# Fitting a minibinder to a Kagunavirus connector protein

The site on the head-to-tail connector complex protein from Kagunavirus poses a problem of mixed chemistry. Its helical surface displays phenylalanine, methionine, valine and leucine alongside positively charged arginine and lysine, and nearby strands add more of both kinds. A binder has to cover nonpolar surface while leaving the neighboring charges either paired or in water.

Target sequence: MSTAFSKRMQGVGTRLLTKFGSTVSLIRAGSKVWDEVLGEYVWSDDEVLPLKAVPVPVNAGLVNGMTIQAGDMIVKADCSVVPKMEDKVQFGGEQWSIVAIEKKMVNDDVVAYFIQVRK

The starting design is a 92-residue minibinder: SRAKDLLDALLYIFRTQSENFEKQIEEAADVMTSLSEGEQEEFAELVKGHKLTKTERENLLAFTQLVYLLFGDQSPSMGRFLKRLIEIVKAN

Modelled complex:
């Protein structure tokens, strides 16, 4: 598959998630950074990353009480932001912990991240 | 029929790949996910009977995999349709 076509399919994925998605926030905790002026470590601010995504409940038939629990959600997210396991996901006025991140590919191109989340 | 119109539109969009490609594909995806079960069966049979070029097959497969990924859980019938369609395109 040509590089041009693969890139256009990423754009299609983004358009579809934007059209059917709602605004979700990825919350990335700040870290210790060296402050040259103060000569000490300081905490950077938390980062709030807007994410086009569609949160859906996990399929009840897949609940196993171990890796997939009742109440878990799958956040089908646009690939423009790469999620990390330590991030939190915020939607519906609630904050969720990330349980797993699955990269979704069409050919060699990432088109979405499916983020399993739990309160 | 909507099924025949959809196949014709997809092959045209894949061939032309205009600056409006992403919007055209979005509209095609809307039509595909709105097909009735009868229209889904018609579309699958049209693809099965159509002699696709190598490029057409690859592009249709990539498109169908994307739609399945994003919307395959919309309903059980949509999931079955898209999964079956992927196999039909692979076998073409």

Every structure and binding outcome here is computed, with no experimental measurement behind it. The binder meets the target mainly through helices 2 and 4, with further contacts from helix 1 and the loop after it. Each mutant is made from the running best, initially the starting design, and compared with it.

## Helices 2 and 4 against the target's helical face

K23E appears to have no appreciable effect on predicted binding to the target. Binder K23, on helix 2, only grazes target R15, and glutamate does the same. Reversing the charge might be expected to help beside an arginine, but no close pair forms. The running best keeps K23.

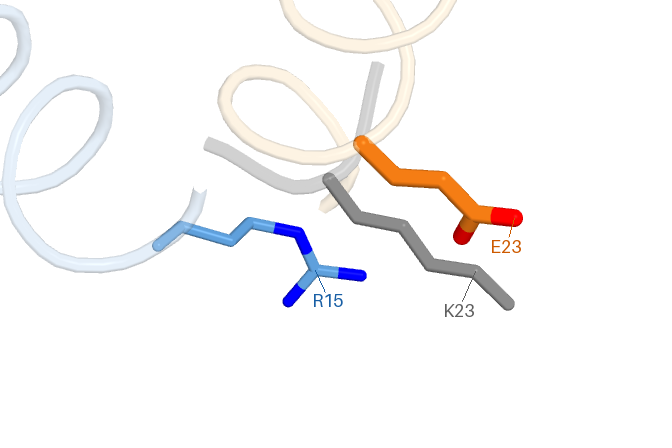
K23E beside target R15, with the old side chain in gray, the new one in orange and the target in blue. Throughout, dashed lines are the polar contacts of just the one model drawn; the text counts only contacts that most of the models share.

F71N makes the binder a worse partner for the target, by prediction. Binder F71, on helix 4, rests against target L16 and F20, whereas the asparagine mutant cannot be placed on the target with confidence. A small polar amide is probably a poor replacement for a ring that covers two hydrophobic side chains. F71 stays.

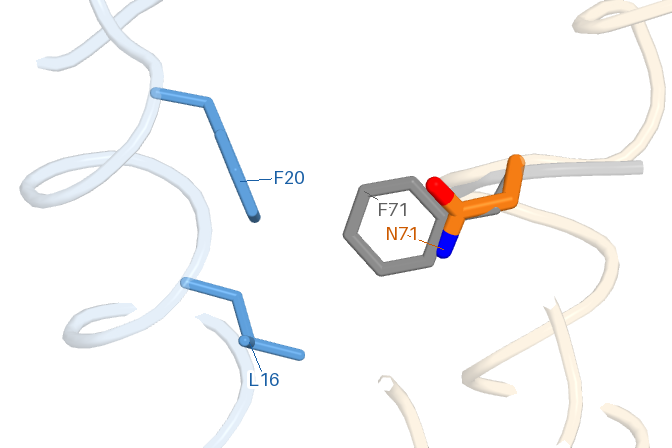
F71N with target L16 and F20.

The L66W substitution compromises computed affinity for the target. Binder L66, on helix 4, nestles among target M9, V12, G13 and V111, where helix meets strand. With tryptophan, no reliable complex emerges. The likely reason is size: the indole is hydrophobic enough, but may not fit a hollow that accommodates leucine. L66 is retained.

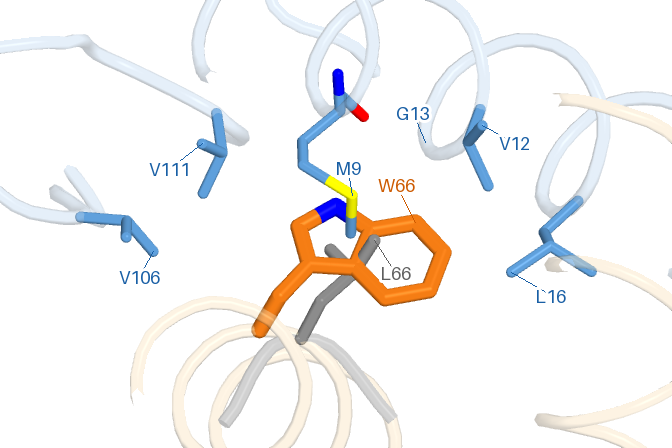
L66W among target M9, V12, G13, L16, V106 and V111.

## Around target F5, R8 and R15

All told, the Q17G mutant is predicted to bind about as well as the running best. Binder Q17, in the loop before helix 2, makes a backbone hydrogen bond to target R8, while glycine only brushes that residue. The bond seems to contribute little. The substitution is not carried forward.

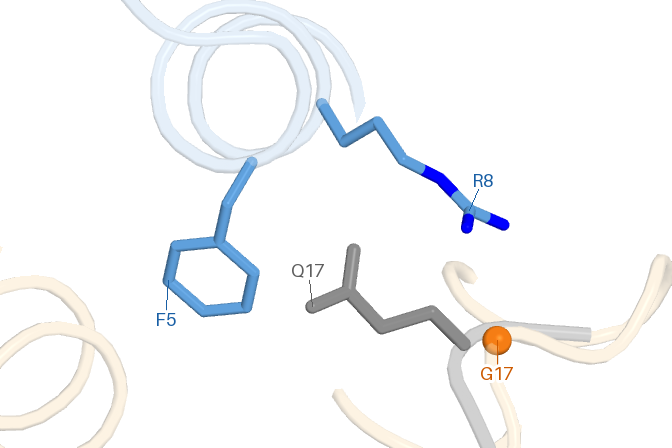
Q17G near target F5 and R8.

Engineered into the running best, A62Q preserves modelled binding. Binder A62, on helix 4, lies against target F5. Glutamine keeps that contact, reaches target V106 and forms a hydrogen bond to target S6. The added contacts bring no clear benefit, perhaps because ordering and desolvating a flexible polar side chain offsets them. A62 stays.

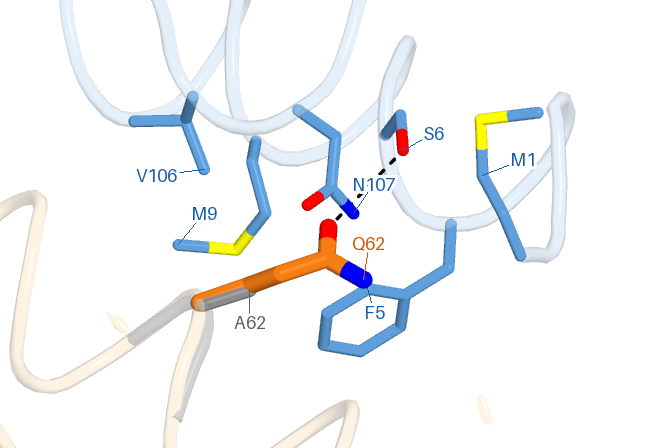
A62Q with target M1, F5, S6, M9, V106 and N107.

As I read the prediction, E22V is a loss for binding. Binder E22, on helix 2, forms a salt bridge with target R8 and lies along target G11, V12 and R15. The valine mutant has no dependable placement. Valine removes both the charge and the reach, and its β-branch is less suited to a helix, so several causes are plausible. E22 is kept.

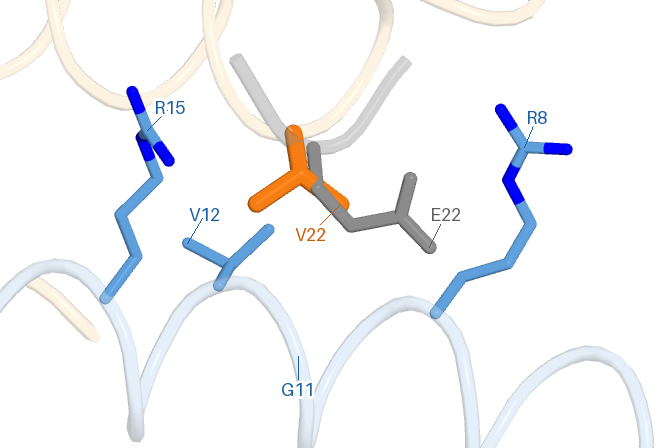
E22V with target R8, G11, V12 and R15.

K23D appears to leave computed binding about where it is. Aspartate on helix 2 forms a salt bridge with target R15, which the lysine hardly reaches, but binder E22 loses its packing against target V12. The two changes may cancel, or an exposed ion pair may simply be worth little. Neither acid displaces K23 from the running best.

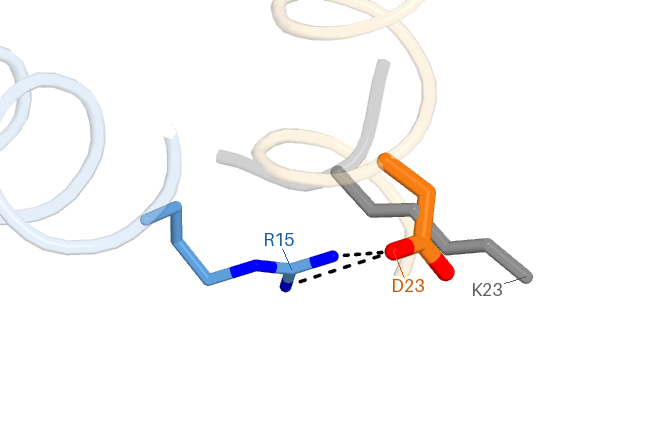
K23D beside target R15.

With S18Q, the binder is expected to hold the target much as before. Serine and glutamine at this loop position both hydrogen-bond to target R8 through the backbone. A main-chain contact can survive a change of side chain, which probably explains the tolerance. S18 remains.

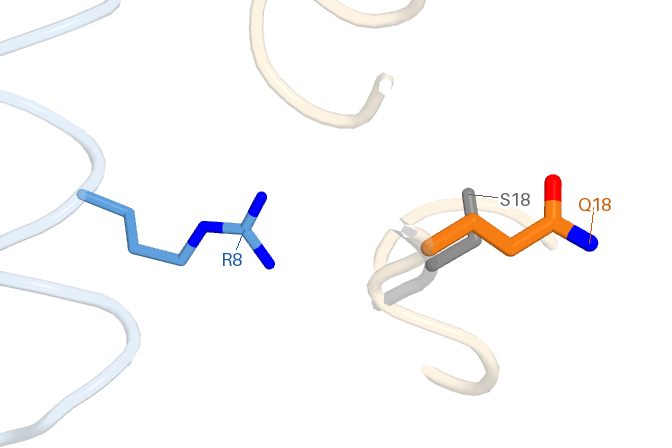
S18Q beside target R8.

The E19N substitution spares predicted affinity. Binder E19, also in the loop, makes only glancing contact with target R8, as does asparagine. The negative charge has no salt bridge to lose, so its removal presumably costs little. The running best is unchanged.

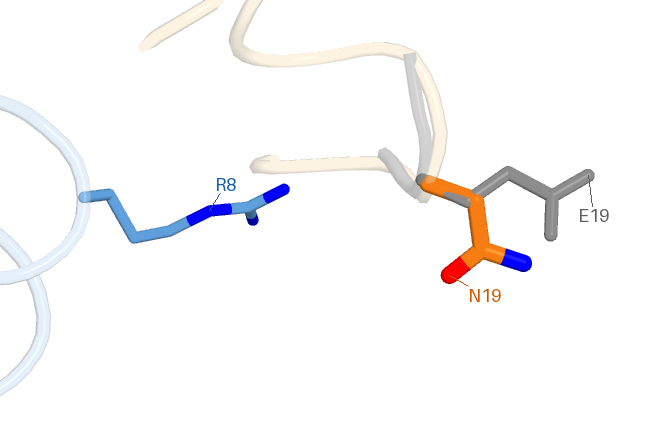
E19N beside target R8.

## Around target L16, K19 and F20

All told, the F71Y mutant binds about the same in the model. Tyrosine on helix 4 covers target L16 and F20 as phenylalanine does, although binder E22 no longer packs against target R15. Set beside the asparagine result, this suggests that a polar group is acceptable here as long as a broad nonpolar face remains. The running best keeps F71.

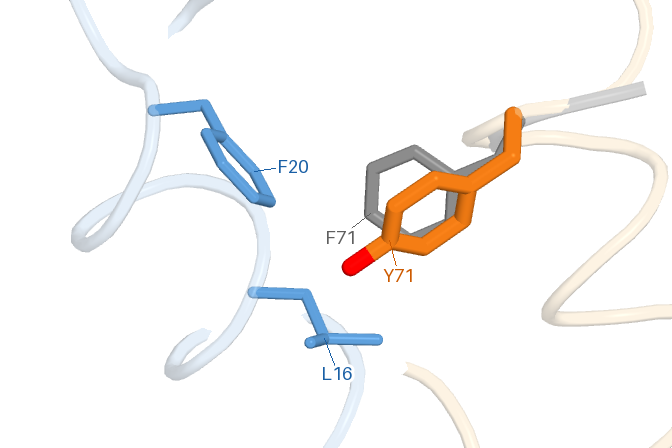
F71Y with target L16 and F20.

Introduced into the running best, E26W loosens predicted binding. Binder E26, on helix 2, forms salt bridges with target R15 and K19 while leaning on target L16. The tryptophan mutant yields no trustworthy arrangement of the two proteins. Despite the hydrophobic residues nearby, a bulky neutral ring seems unable to stand in for an acid between two positive charges. It is set aside.

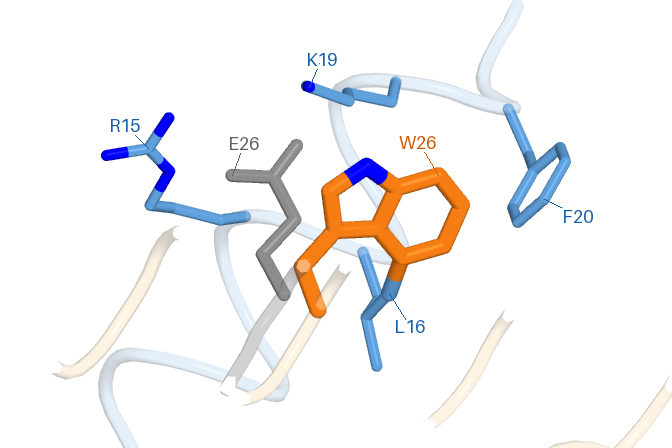
E26W with target R15, L16, K19 and F20.

The way I see it, E26K is a predicted loss for binding. Lysine cannot reproduce the glutamate's salt bridges to target R15 and K19, and the modelled complex is again uncertain. Repulsion may contribute, but neutral tryptophan also fares worse, so the missing carboxylate is the simplest shared explanation. E26 stays.

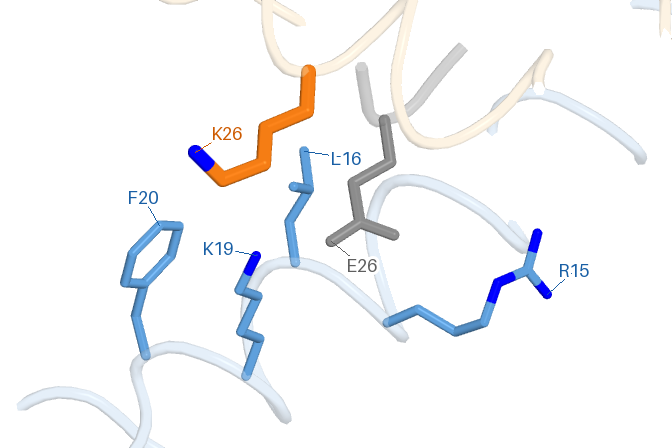
E26K with target R15, L16, K19 and F20.

## The binder loop beside target F5 and R8

Q17L appears to make little difference to computed binding. Leucine keeps the loop's backbone hydrogen bond to target R8 and adds a nonpolar contact with target F5. That ring already touches binder F14, F21, N59 and A62, so another neighbor may have little left to bury. The substitution is not adopted.

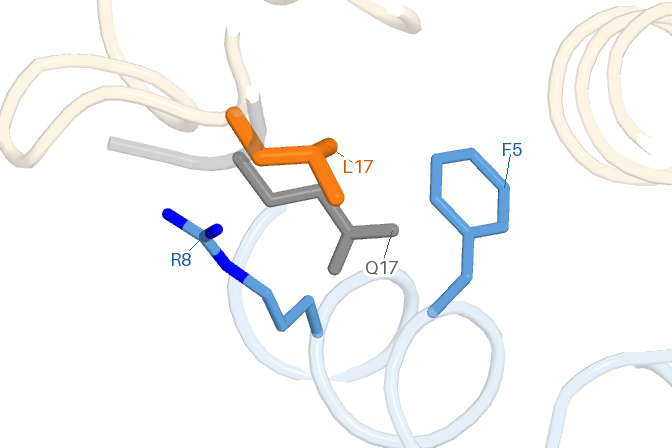
Q17L near target F5 and R8.

Q17E leaves the binder with roughly the same predicted grip on the target. The backbone hydrogen bond to target R8 gives way to a faint contact, and the new acid does not pair with the arginine. Elsewhere, binder F21 loses its packing against target M9, and binder E22 its salt bridge with target R8. The contacts do not explain why these losses are tolerated. Q17 stays.

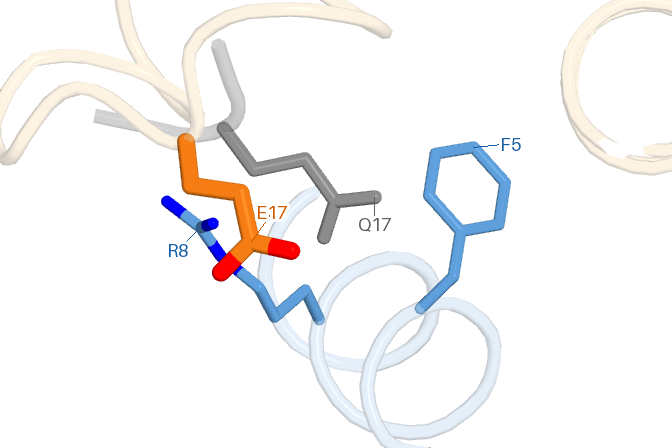
Q17E near target F5 and R8.

## Helix 2 over target V12

The I25L substitution greatly boosts predicted affinity. Both isomers, on helix 2, sit against target V12, and the changes in contact occur around them. Binder K23 and E26 now pack against target R15, while binder E22 gives up its own packing there and its salt bridge with target R8.

Leucine branches one carbon farther from the backbone than isoleucine and generally suits a helix better, so it may let helix 2 seat more comfortably. That is an inference, as the contacts alone do not account for so large a gain. The result also suggests that the cost of E22V involves more than its lost salt bridge. I25L becomes the running best.

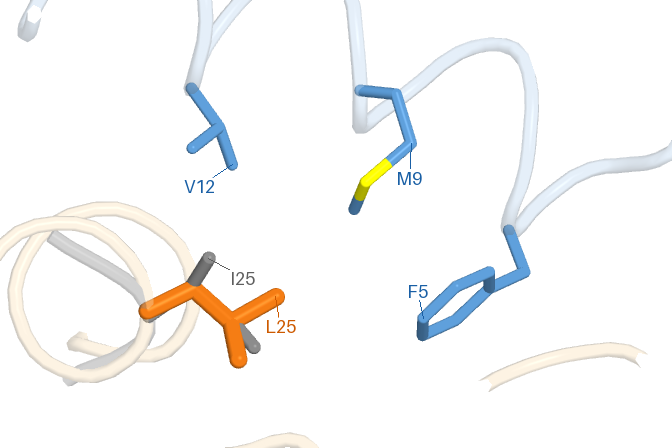
I25L with target F5, M9 and V12.

## Target lysines K76 and K19

All told, the D73E mutant is computed to bind more weakly than the running best. Binder D73, on helix 4, forms a salt bridge with K76 on a target strand, whereas glutamate finds no lasting contact with the target. Because the charge is unchanged, geometry is the likely cause: the extra methylene adds flexibility and may carry the carboxylate out of position. D73 is retained.

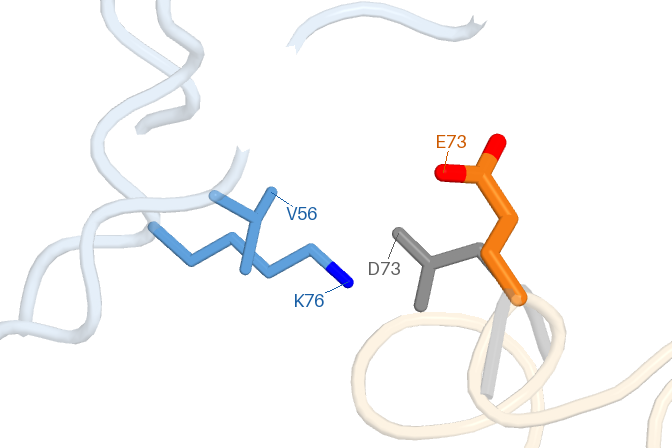
D73E with target V56 and K76.

Built into the running best, D30V tightens modelled binding. Binder D30, on helix 2, forms a salt bridge with target K19, while valine packs against both K19 and the neighboring target F20. Binder E26 also loses its bridge to K19, and binder E22 regains its bridge to target R8.

Lysine carries a hydrocarbon stem beneath its charge, and covering that stem together with an aromatic ring may be worth more than ion pairs that compete with water. D30V is carried forward alongside I25L.

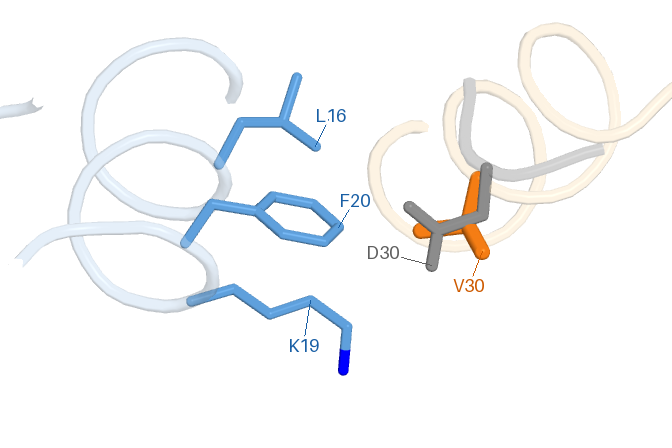
D30V with target L16, K19 and F20.

## Helix 4 over target M9

To my eye, F63D is a large loss for predicted binding. Binder F63, on helix 4, lies against target M9. Aspartate instead pairs with target R8, and the binder shifts on the surface. Binder F14 leaves target F5, binder F21 moves from target F5 and R8 to target L16 and F20, and binder Q17 gains a backbone hydrogen bond to target K19.

A carboxylate is costly to bury against methionine, which probably drives the rearrangement. The new contacts do not make up for those lost, and F63 stays.

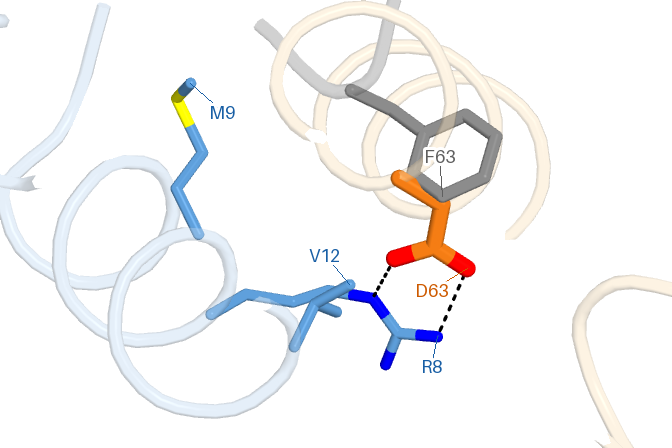
F63D with target R8, M9 and V12.

## The interface as a whole

The overall best design is I25L+D30V, which is predicted to bind far better than the starting design.

Its sequence: SRAKDLLDALLYIFRTQSENFEKQLEEAAVVMTSLSEGEQEEFAELVKGHKLTKTERENLLAFTQLVYLLFGDQSPSMGRFLKRLIEIVKAN

The complex is modelled with confidence. Binder L25 here touches target M9 as well as V12, binder V30 covers target K19 and F20, and helix 4 keeps its original contacts.

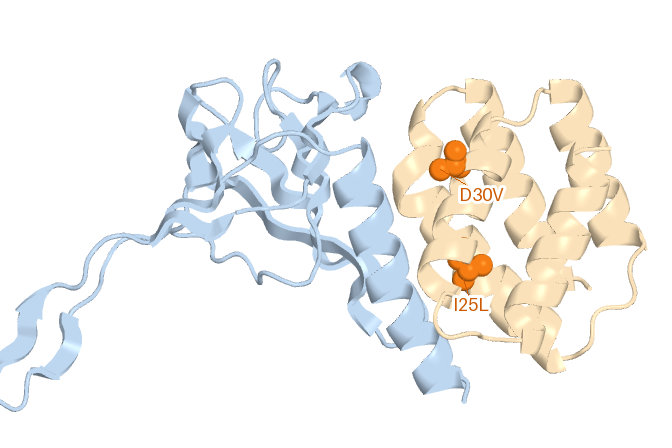
The whole I25L+D30V complex, with the target in pale blue, the binder in pale orange and the side chains that differ from the start as orange spheres.

The predictions favor a closely fitted hydrophobic face spread over two binder helices. On helix 4, that means F63 against target M9, a leucine-sized side chain at 66 and an aromatic ring, phenylalanine or tyrosine, at 71. On helix 2, leucine is strongly preferred to isoleucine at 25, and valine is preferred to aspartate at 30. Binder F14, F21, A29, N59, L69 and L70 also line the interface, though no mutant tests them.

Around this face, the predictions favor acids at particular binder positions: glutamate at 22 near target R8, glutamate at 26 near target R15, and the shorter aspartate at 73 for target K76. Binder positions 17, 18, 19, 23 and 62 tolerate the substitutions tried without clear benefit, even when a hydrogen bond or salt bridge is added. The changes to avoid, by these predictions, are small polar or charged side chains in place of the rings at 63 and 71, tryptophan's bulk at 66, removal of the glutamate at 22 or 26, and a longer acid at 73.